Researcher: The target is a DUF1257 domain-containing protein from Agrococcus.

Target sequence: MSVELVLIPLGIAAIAAQRAARATSVCERCRATVVGDQGLATETLAALGWRVLRNEIGAIDVETPAGRSTFRLVGEVMLARVDGAPEHVTLAMISEFDRMAGLVLQHRGVARARAQAEAMGMRLIEQQSVDGEIRLVFEEA

Starting minibinder: EKKRVTFRILPIFSFSDGKYKIIMIIEYGNGKVRVFNLDKVSDNFFEIFLTDEDDGEPEEELEELLKEAEELEEEEEEEEEE

The predicted pose of the binder on its target:
Amino acid sequence: MSVELVLIPLGIAAIAAQRAARATSVCERCRATVVGDQGLATETLAALGWRVLRNEIGAIDVETPAGRSTFRLVGEVMLARVDGAPEHVTLAMISEFDRMAGLVLQHRGVARARAQAEAMGMRLIEQQSVDGEIRLVFEEA
Amino acid sequence: EKKRVTFRILPIFSFSDGKYKIIMIIEYGNGKVRVFNLDKVSDNFFEIFLTDEDDGEPEEELEELLKEAEELEEEEEEEEEE
């Protein structure tokens, strides 16, 4: 099982959000990310090390390696674009953002699972990241 | 008689929900495997599974999520203009 199956293209709900955002001019030429929540988006941007220029509810402006970029929450979908760039540049930036969002969520799950296992007296003896999966081996102390 | 358990943790995108899910696979030393959506598991639930008690039904969501991803791949091909 690989994380690549998780990052395959947009779902139906995300496509609908893109069409709605275009129709209302909220985010022109924007494409959907896999993120639907401001907090996750903010944490993801921080993990990428991209400089946040403005962070308001539903509206984040950020400087990315691909250029200045606009993130806008429409419904439960965060849409984004690289300002003034062709679509393939926007999609590449979003692909990197989406991958990091998955890693952020994975790290949250790992931290929670480790904390709970250790609270029950298990000791972590191995942690390994392979093929988009994190493996934690615990041994009873 | 030290027990070992392996957690395998990975993100999966749910196309029906439009959100990531974090899947946790627990592999016990005796070869048993259980699969859970980590976001739905309470902290009390960890205690039950780590004591190796088998009094709940595991969720088998992974295969369904993979099937949804394959179906949506077909729909995205139709949605691209032309």

All structures and binding outcomes here come from computation, not measurement.

In the first trial, would passing over D39E mean missing a better binder?

Modeller: No, predicted binding falls sharply. The binder's Asp39 sits in a loop with no steady target contact, yet the longer glutamate leaves the complex without a reliable pose. The contacts don't explain why.

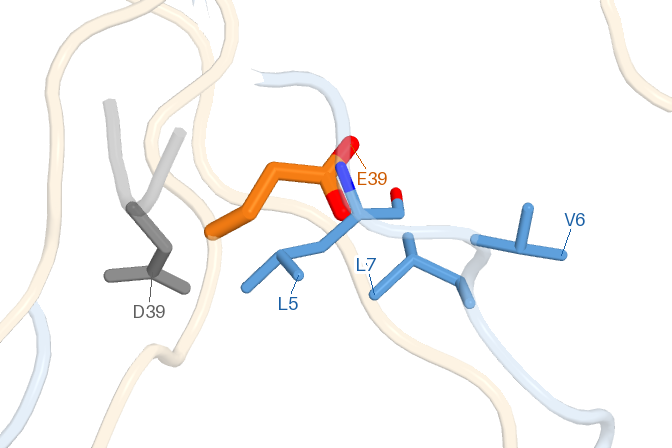
D39E near target Leu5, Val6 and Leu7, with the old side chain gray, the new one orange and target residues blue. These views use one predicted model apiece and draw its polar contacts as dashes; the text follows the consensus of the predictions, so the two can differ.

Researcher: Is binding stronger or weaker with L62F?

Modeller: Neither; it is predicted to be about equal, so leucine stays. Neither side chain holds a target contact from this site in the binder's second helix. Elsewhere, binder Phe15 picks up target Ile12, to no clear benefit.

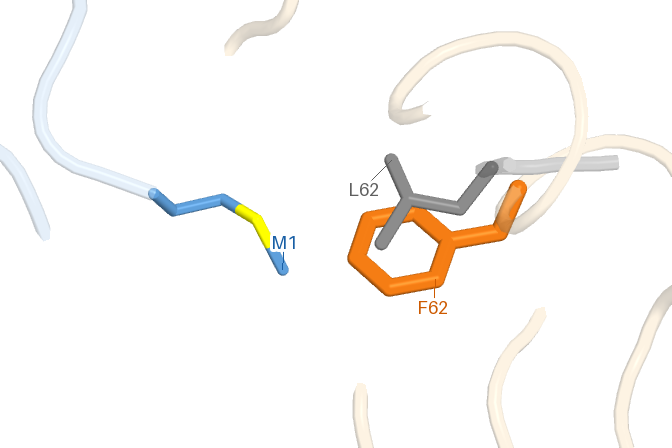
L62F with target Met1.

Researcher: Is D43A with E76K a gain, a loss or neutral?

Modeller: A predicted loss. Asp43, in the binder's first helix, forms a salt bridge with target Arg112 and hydrogen-bonds to Gln116. Alanine can do neither and only grazes Gln116. Binder loop position 76 stays off the target, so Asp43 is the likelier cause, though the trial doesn't separate them.

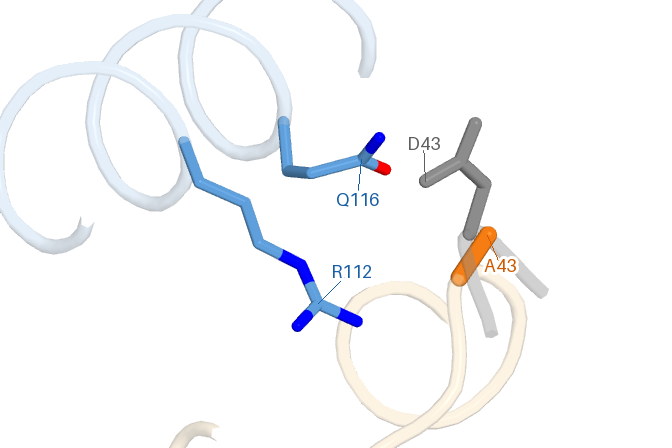
D43A with target Arg112 and Gln116.

Researcher: Is I12R favourable for binding?

Modeller: No, it is predicted to be unfavourable. Neither residue at this position in the binder's first strand steadily touches the target. Replacing a strand-favouring hydrophobic residue with a charged one may unsettle the binder itself.

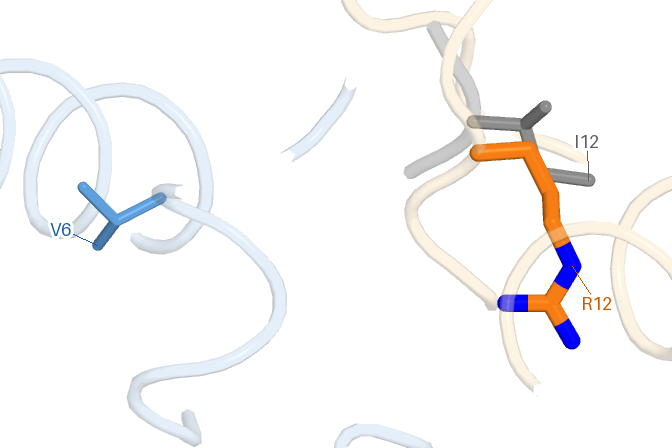
I12R with target Val6.

Researcher: Is R8F with E79L worth keeping?

Modeller: No, modelled binding declines. Arg8, in the binder's first strand, lies against target Glu133 and forms a salt bridge with it. Phenylalanine gives that up and rests on target Arg135. Binder loop position 79 makes no lasting contact either way. The lost charge pair plausibly matters, but it isn't tested alone.

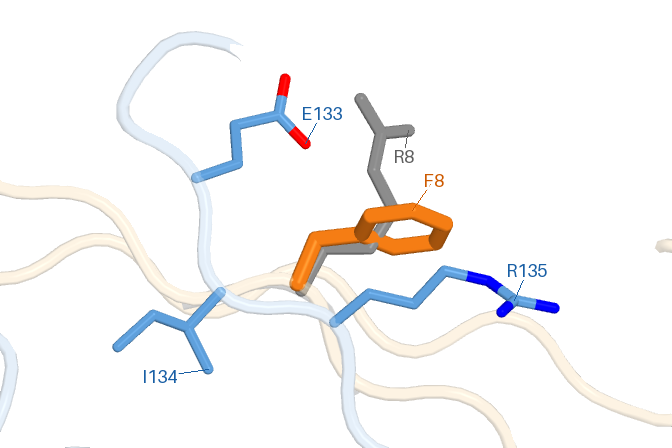
R8F with target Glu133, Ile134 and Arg135.

Researcher: Stronger or weaker with I22S?

Modeller: Much weaker in the prediction. Ile22, in the binder's second strand, nestles against Leu105 on the target's helix. With small, polar serine, no dependable pose emerges, suggesting that this spot needs hydrophobic bulk.

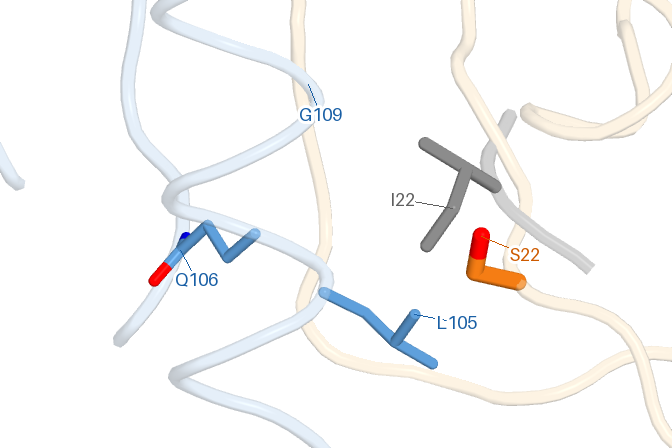
I22S with target Leu105, Gln106 and Gly109.

Researcher: How would you label F7Q: gain, loss or neutral?

Modeller: A large predicted loss. The binder's Phe7 pairs its backbone with target Leu136, while its ring meets Ala113 and Phe138, bridging the target's helix and strand. With glutamine, the binder's placement becomes uncertain, probably because a polar amide fills that nonpolar space poorly.

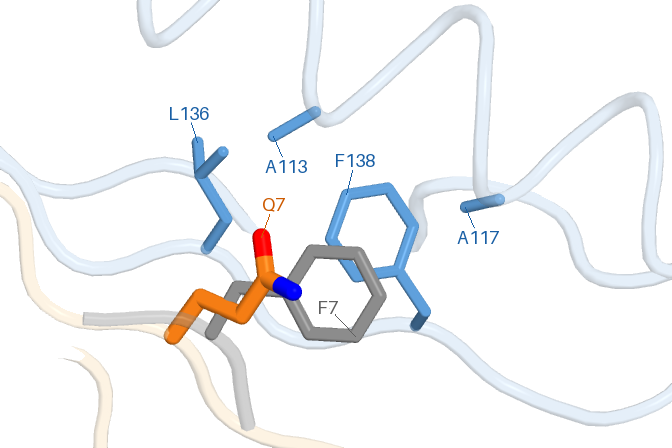
F7Q with target Ala113, Ala117, Leu136 and Phe138.

Researcher: Does F15E with Y20M favour binding?

Modeller: Yes, the prediction improves, and this becomes the best design so far. Tyr20, in the binder's second strand, contacts target Val34 and Gly102. Methionine keeps both, reaches Leu105 and adds a backbone hydrogen bond with Val34, perhaps because its flexible side chain lets the strand settle closer. Binder loop residue 15 only brushes the target around Gly11, before and after. Neither substitution can be credited alone, and both carry forward.

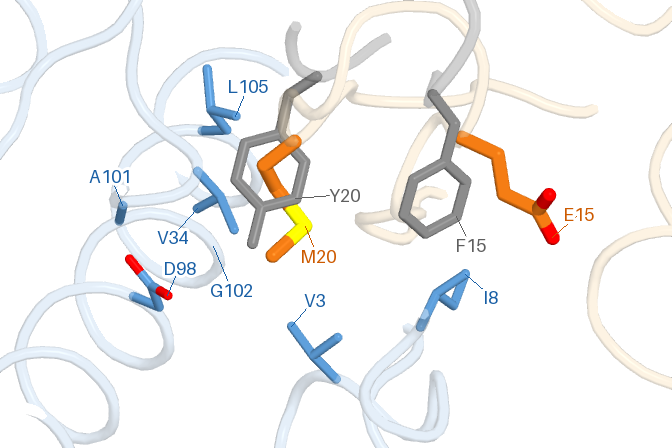
Y20M and F15E, with target residues including Val34, Gly102 and Leu105.

Researcher: Would dropping K3R with I22M cost us a better binder?

Modeller: No, computed binding is weaker than for the best design so far. In the binder's opening loop, Arg3 keeps lysine's backbone hydrogen bond to target Glu140 and also leans on that residue. Binder Met22 touches target Leu105 and Gln106 as isoleucine does, but the pose shifts. Branched isoleucine may brace this site better, though either substitution could be responsible.

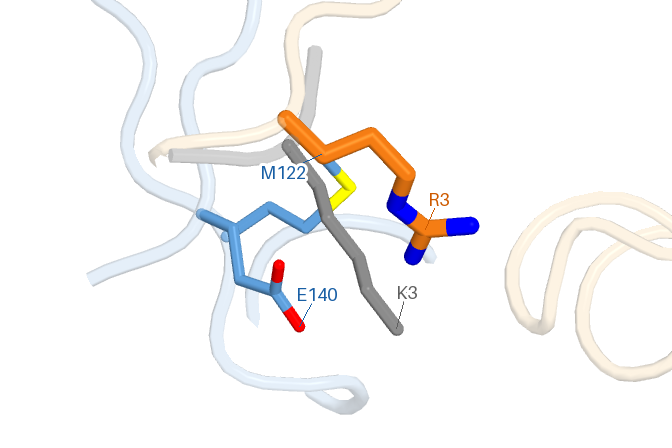
K3R with target Met122 and Glu140.

Researcher: Stronger or weaker with V35A?

Modeller: Predicted stronger, so it joins F15E and Y20M in the best design so far. Position 35, in the binder's third strand, has no stable target contact as valine or alanine. Binder Lys3 now rests against target Glu140, but the contacts don't really account for the improvement.

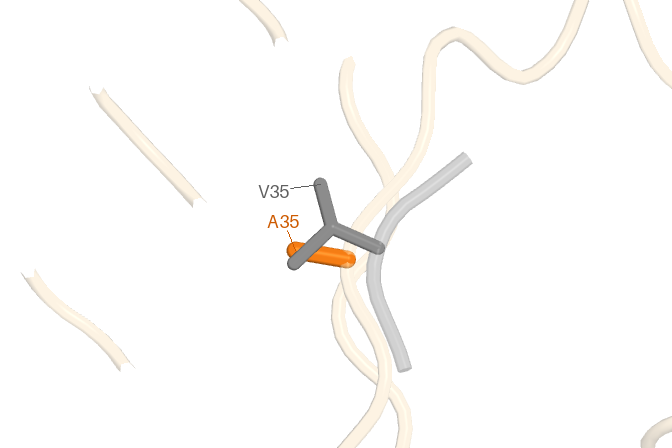
V35A, with no target residue close enough to be drawn.

Researcher: Gain, loss or neutral for L10M?

Modeller: A modelled loss. Both side chains lie against target Glu133 from the binder's first strand, but binder Phe7 loses its packing against target Leu136. The more flexible methionine may hold the strand less firmly.

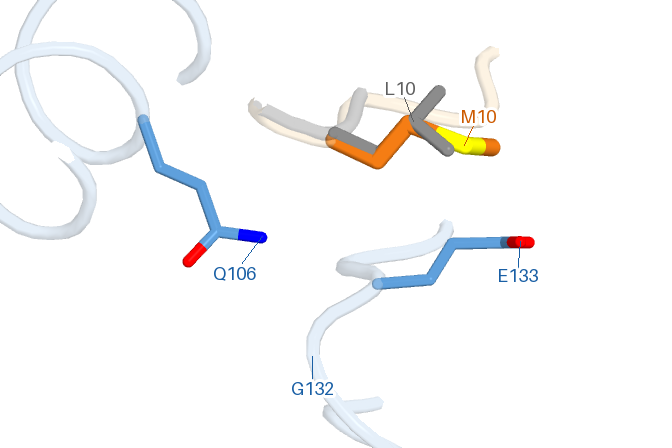
L10M with target Gln106, Gly132 and Glu133.

Researcher: Is K3R with D43E a favourable change?

Modeller: No, it is predicted to be strongly unfavourable. Binder Arg3 adds a salt bridge to target Glu140, but binder Glu43 loses the one to Arg112 and scarcely reaches Gln116. Binder Phe7 also leaves target Ala117. Glutamate preserves the charge, so its extra length may be the problem.

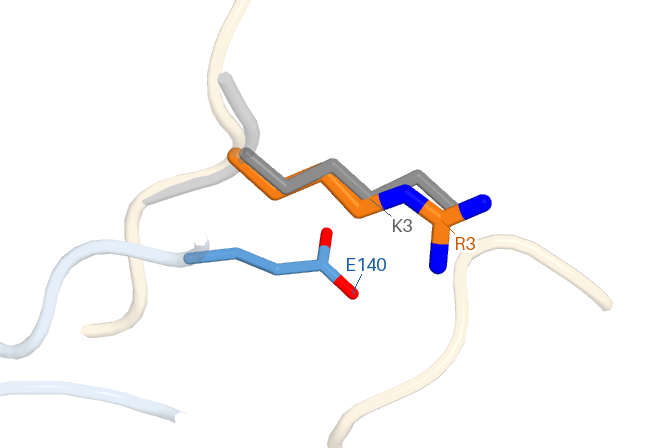
K3R with target Glu140.

Researcher: Should K3R with L50I stay on the panel?

Modeller: No, expected binding drops steeply. Binder Arg3 keeps lysine's contacts with target Glu140. In the binder's first helix, Leu50 touches target Gln116, whereas isoleucine meets Ala117 and Met120, and binder Phe7 again leaves Ala117. Isoleucine branches near the backbone and suits helices less well, which could contribute. A new salt bridge from binder Glu27 to target Arg135 doesn't rescue the pair.

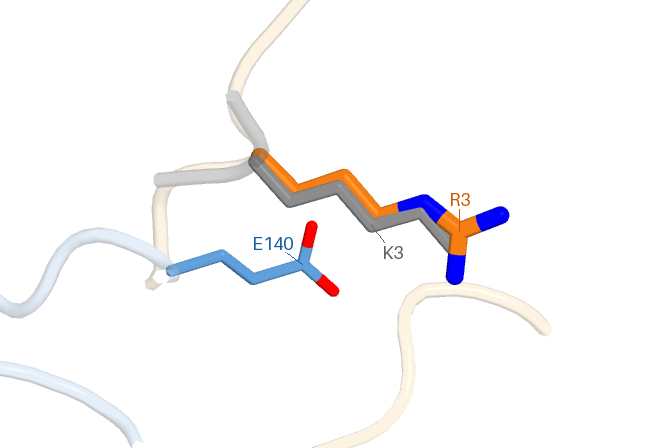
K3R with target Glu140.

Researcher: Stronger or weaker when D43E is paired with L50I?

Modeller: Far weaker, by prediction. Binder Glu43 lets go of target Arg112 and Gln116, and binder Ile50 trades Gln116 for Met120. This poor result comes without K3R, pointing to a disturbed first helix, though neither substitution is isolated.

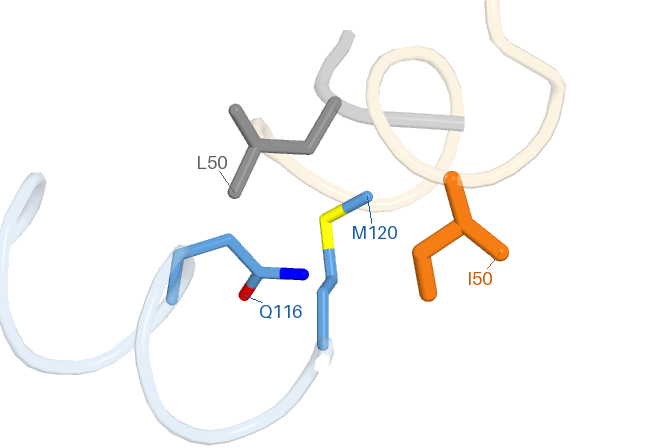
L50I with target Gln116 and Met120, the old binder laid onto the new pose.

Researcher: Gain, loss or neutral for K3R with D39E?

Modeller: A computed loss. Binder Arg3 gains a salt bridge and further hydrogen bonding with target Glu140, while binder residue 39 just skims target Leu105 as either acid. The contacts don't explain the decline, but D39E also fares badly alone in the starting design.

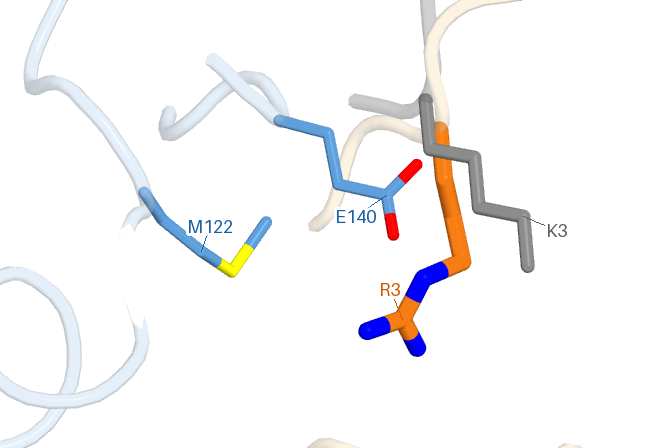
K3R with target Met122 and Glu140.

Researcher: Is F46L favourable?

Modeller: No, the prediction worsens. Phe46, in the binder's first helix, covers target Ala113 and Gln116. Leucine leaves Ala113 for Ala117 and Met120, and its backbone hydrogen-bonds to Gln116. Despite other new contacts, binder Val41 loses its backbone hydrogen bond to target Arg112, and binder Asp43 slips off Gln116. The larger ring may keep this region seated.

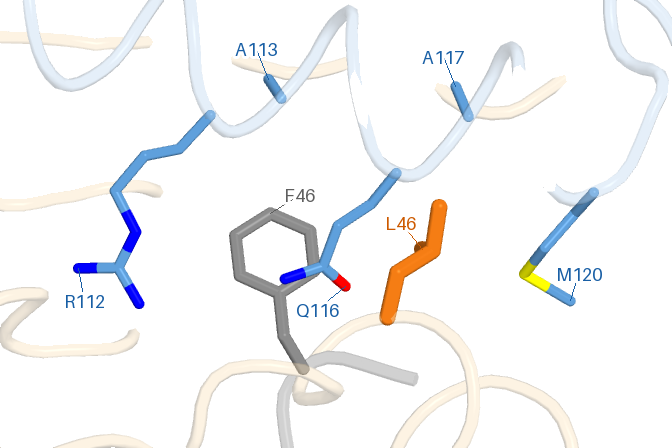
F46L with target Arg112, Ala113, Gln116, Ala117 and Met120.

Researcher: Would leaving out V5H with I9Y mean missing a better binder?

Modeller: No, predicted binding is much poorer, with no trustworthy pose. Both sites lie in the binder's first strand. Val5 touches target Met122 and pairs its backbone with Phe138. Ile9 sits against target Gly109 and Val110, with backbone hydrogen bonds to Gln106 and Ile134. Bulkier, more polar rings probably fit badly here, though either could be the cause.

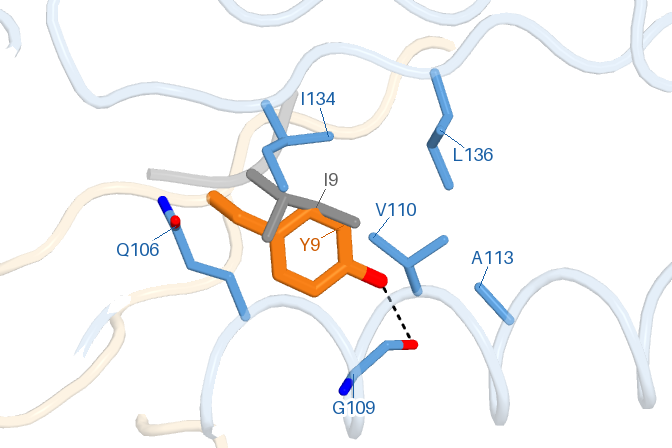
I9Y with target Gln106, Gly109, Val110, Ala113, Ile134 and Leu136.

Researcher: Which design is best overall?

Modeller: The one carrying F15E, Y20M and V35A, which has a confidently modelled interface and is predicted to bind far better than the start.

Final sequence: EKKRVTFRILPIFSESDGKMKIIMIIEYGNGKVRAFNLDKVSDNFFEIFLTDEDDGEPEEELEELLKEAEELEEEEEEEEEE

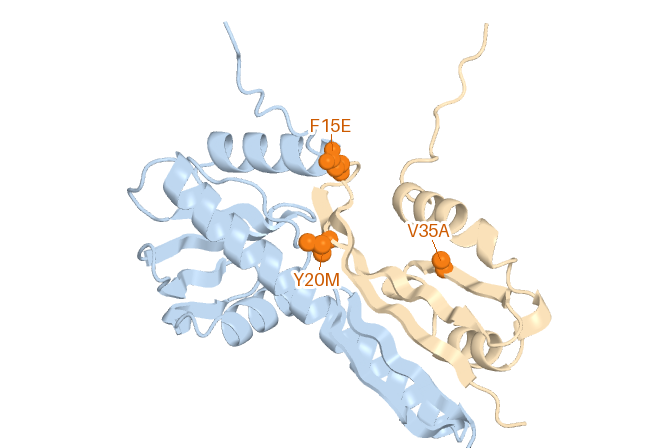
The final complex, with the target pale blue, the binder pale orange and side chains that differ from the start as orange spheres.

Researcher: What does this target want from a binder?

Modeller: The predictions favour a binder strand whose backbone pairs with target Ile134, Leu136, Phe138 and Glu140. That strand carries compact hydrophobic Val5 and Ile9, aromatic Phe7, and Leu10 and positively charged Arg8 beside target Glu133.

Along the target's helix, they favour binder Ile22 against Leu105, Phe46 over Ala113, Leu50 by Gln116, and the short acid Asp43 paired with Arg112. Binder Met20 against target Val34, accompanied by Glu15, also does well. Away from direct contact, they prefer binder Ile12, Ala35 and Asp39.

They discourage polar replacements at binder positions 7 and 22 and, judging from paired substitutions, rings at 5 and 9 or alanine or glutamate at 43. Seemingly conservative swaps often weaken predicted binding, and extra contacts are no guarantee: every pair containing K3R fares worse, even when it adds a salt bridge.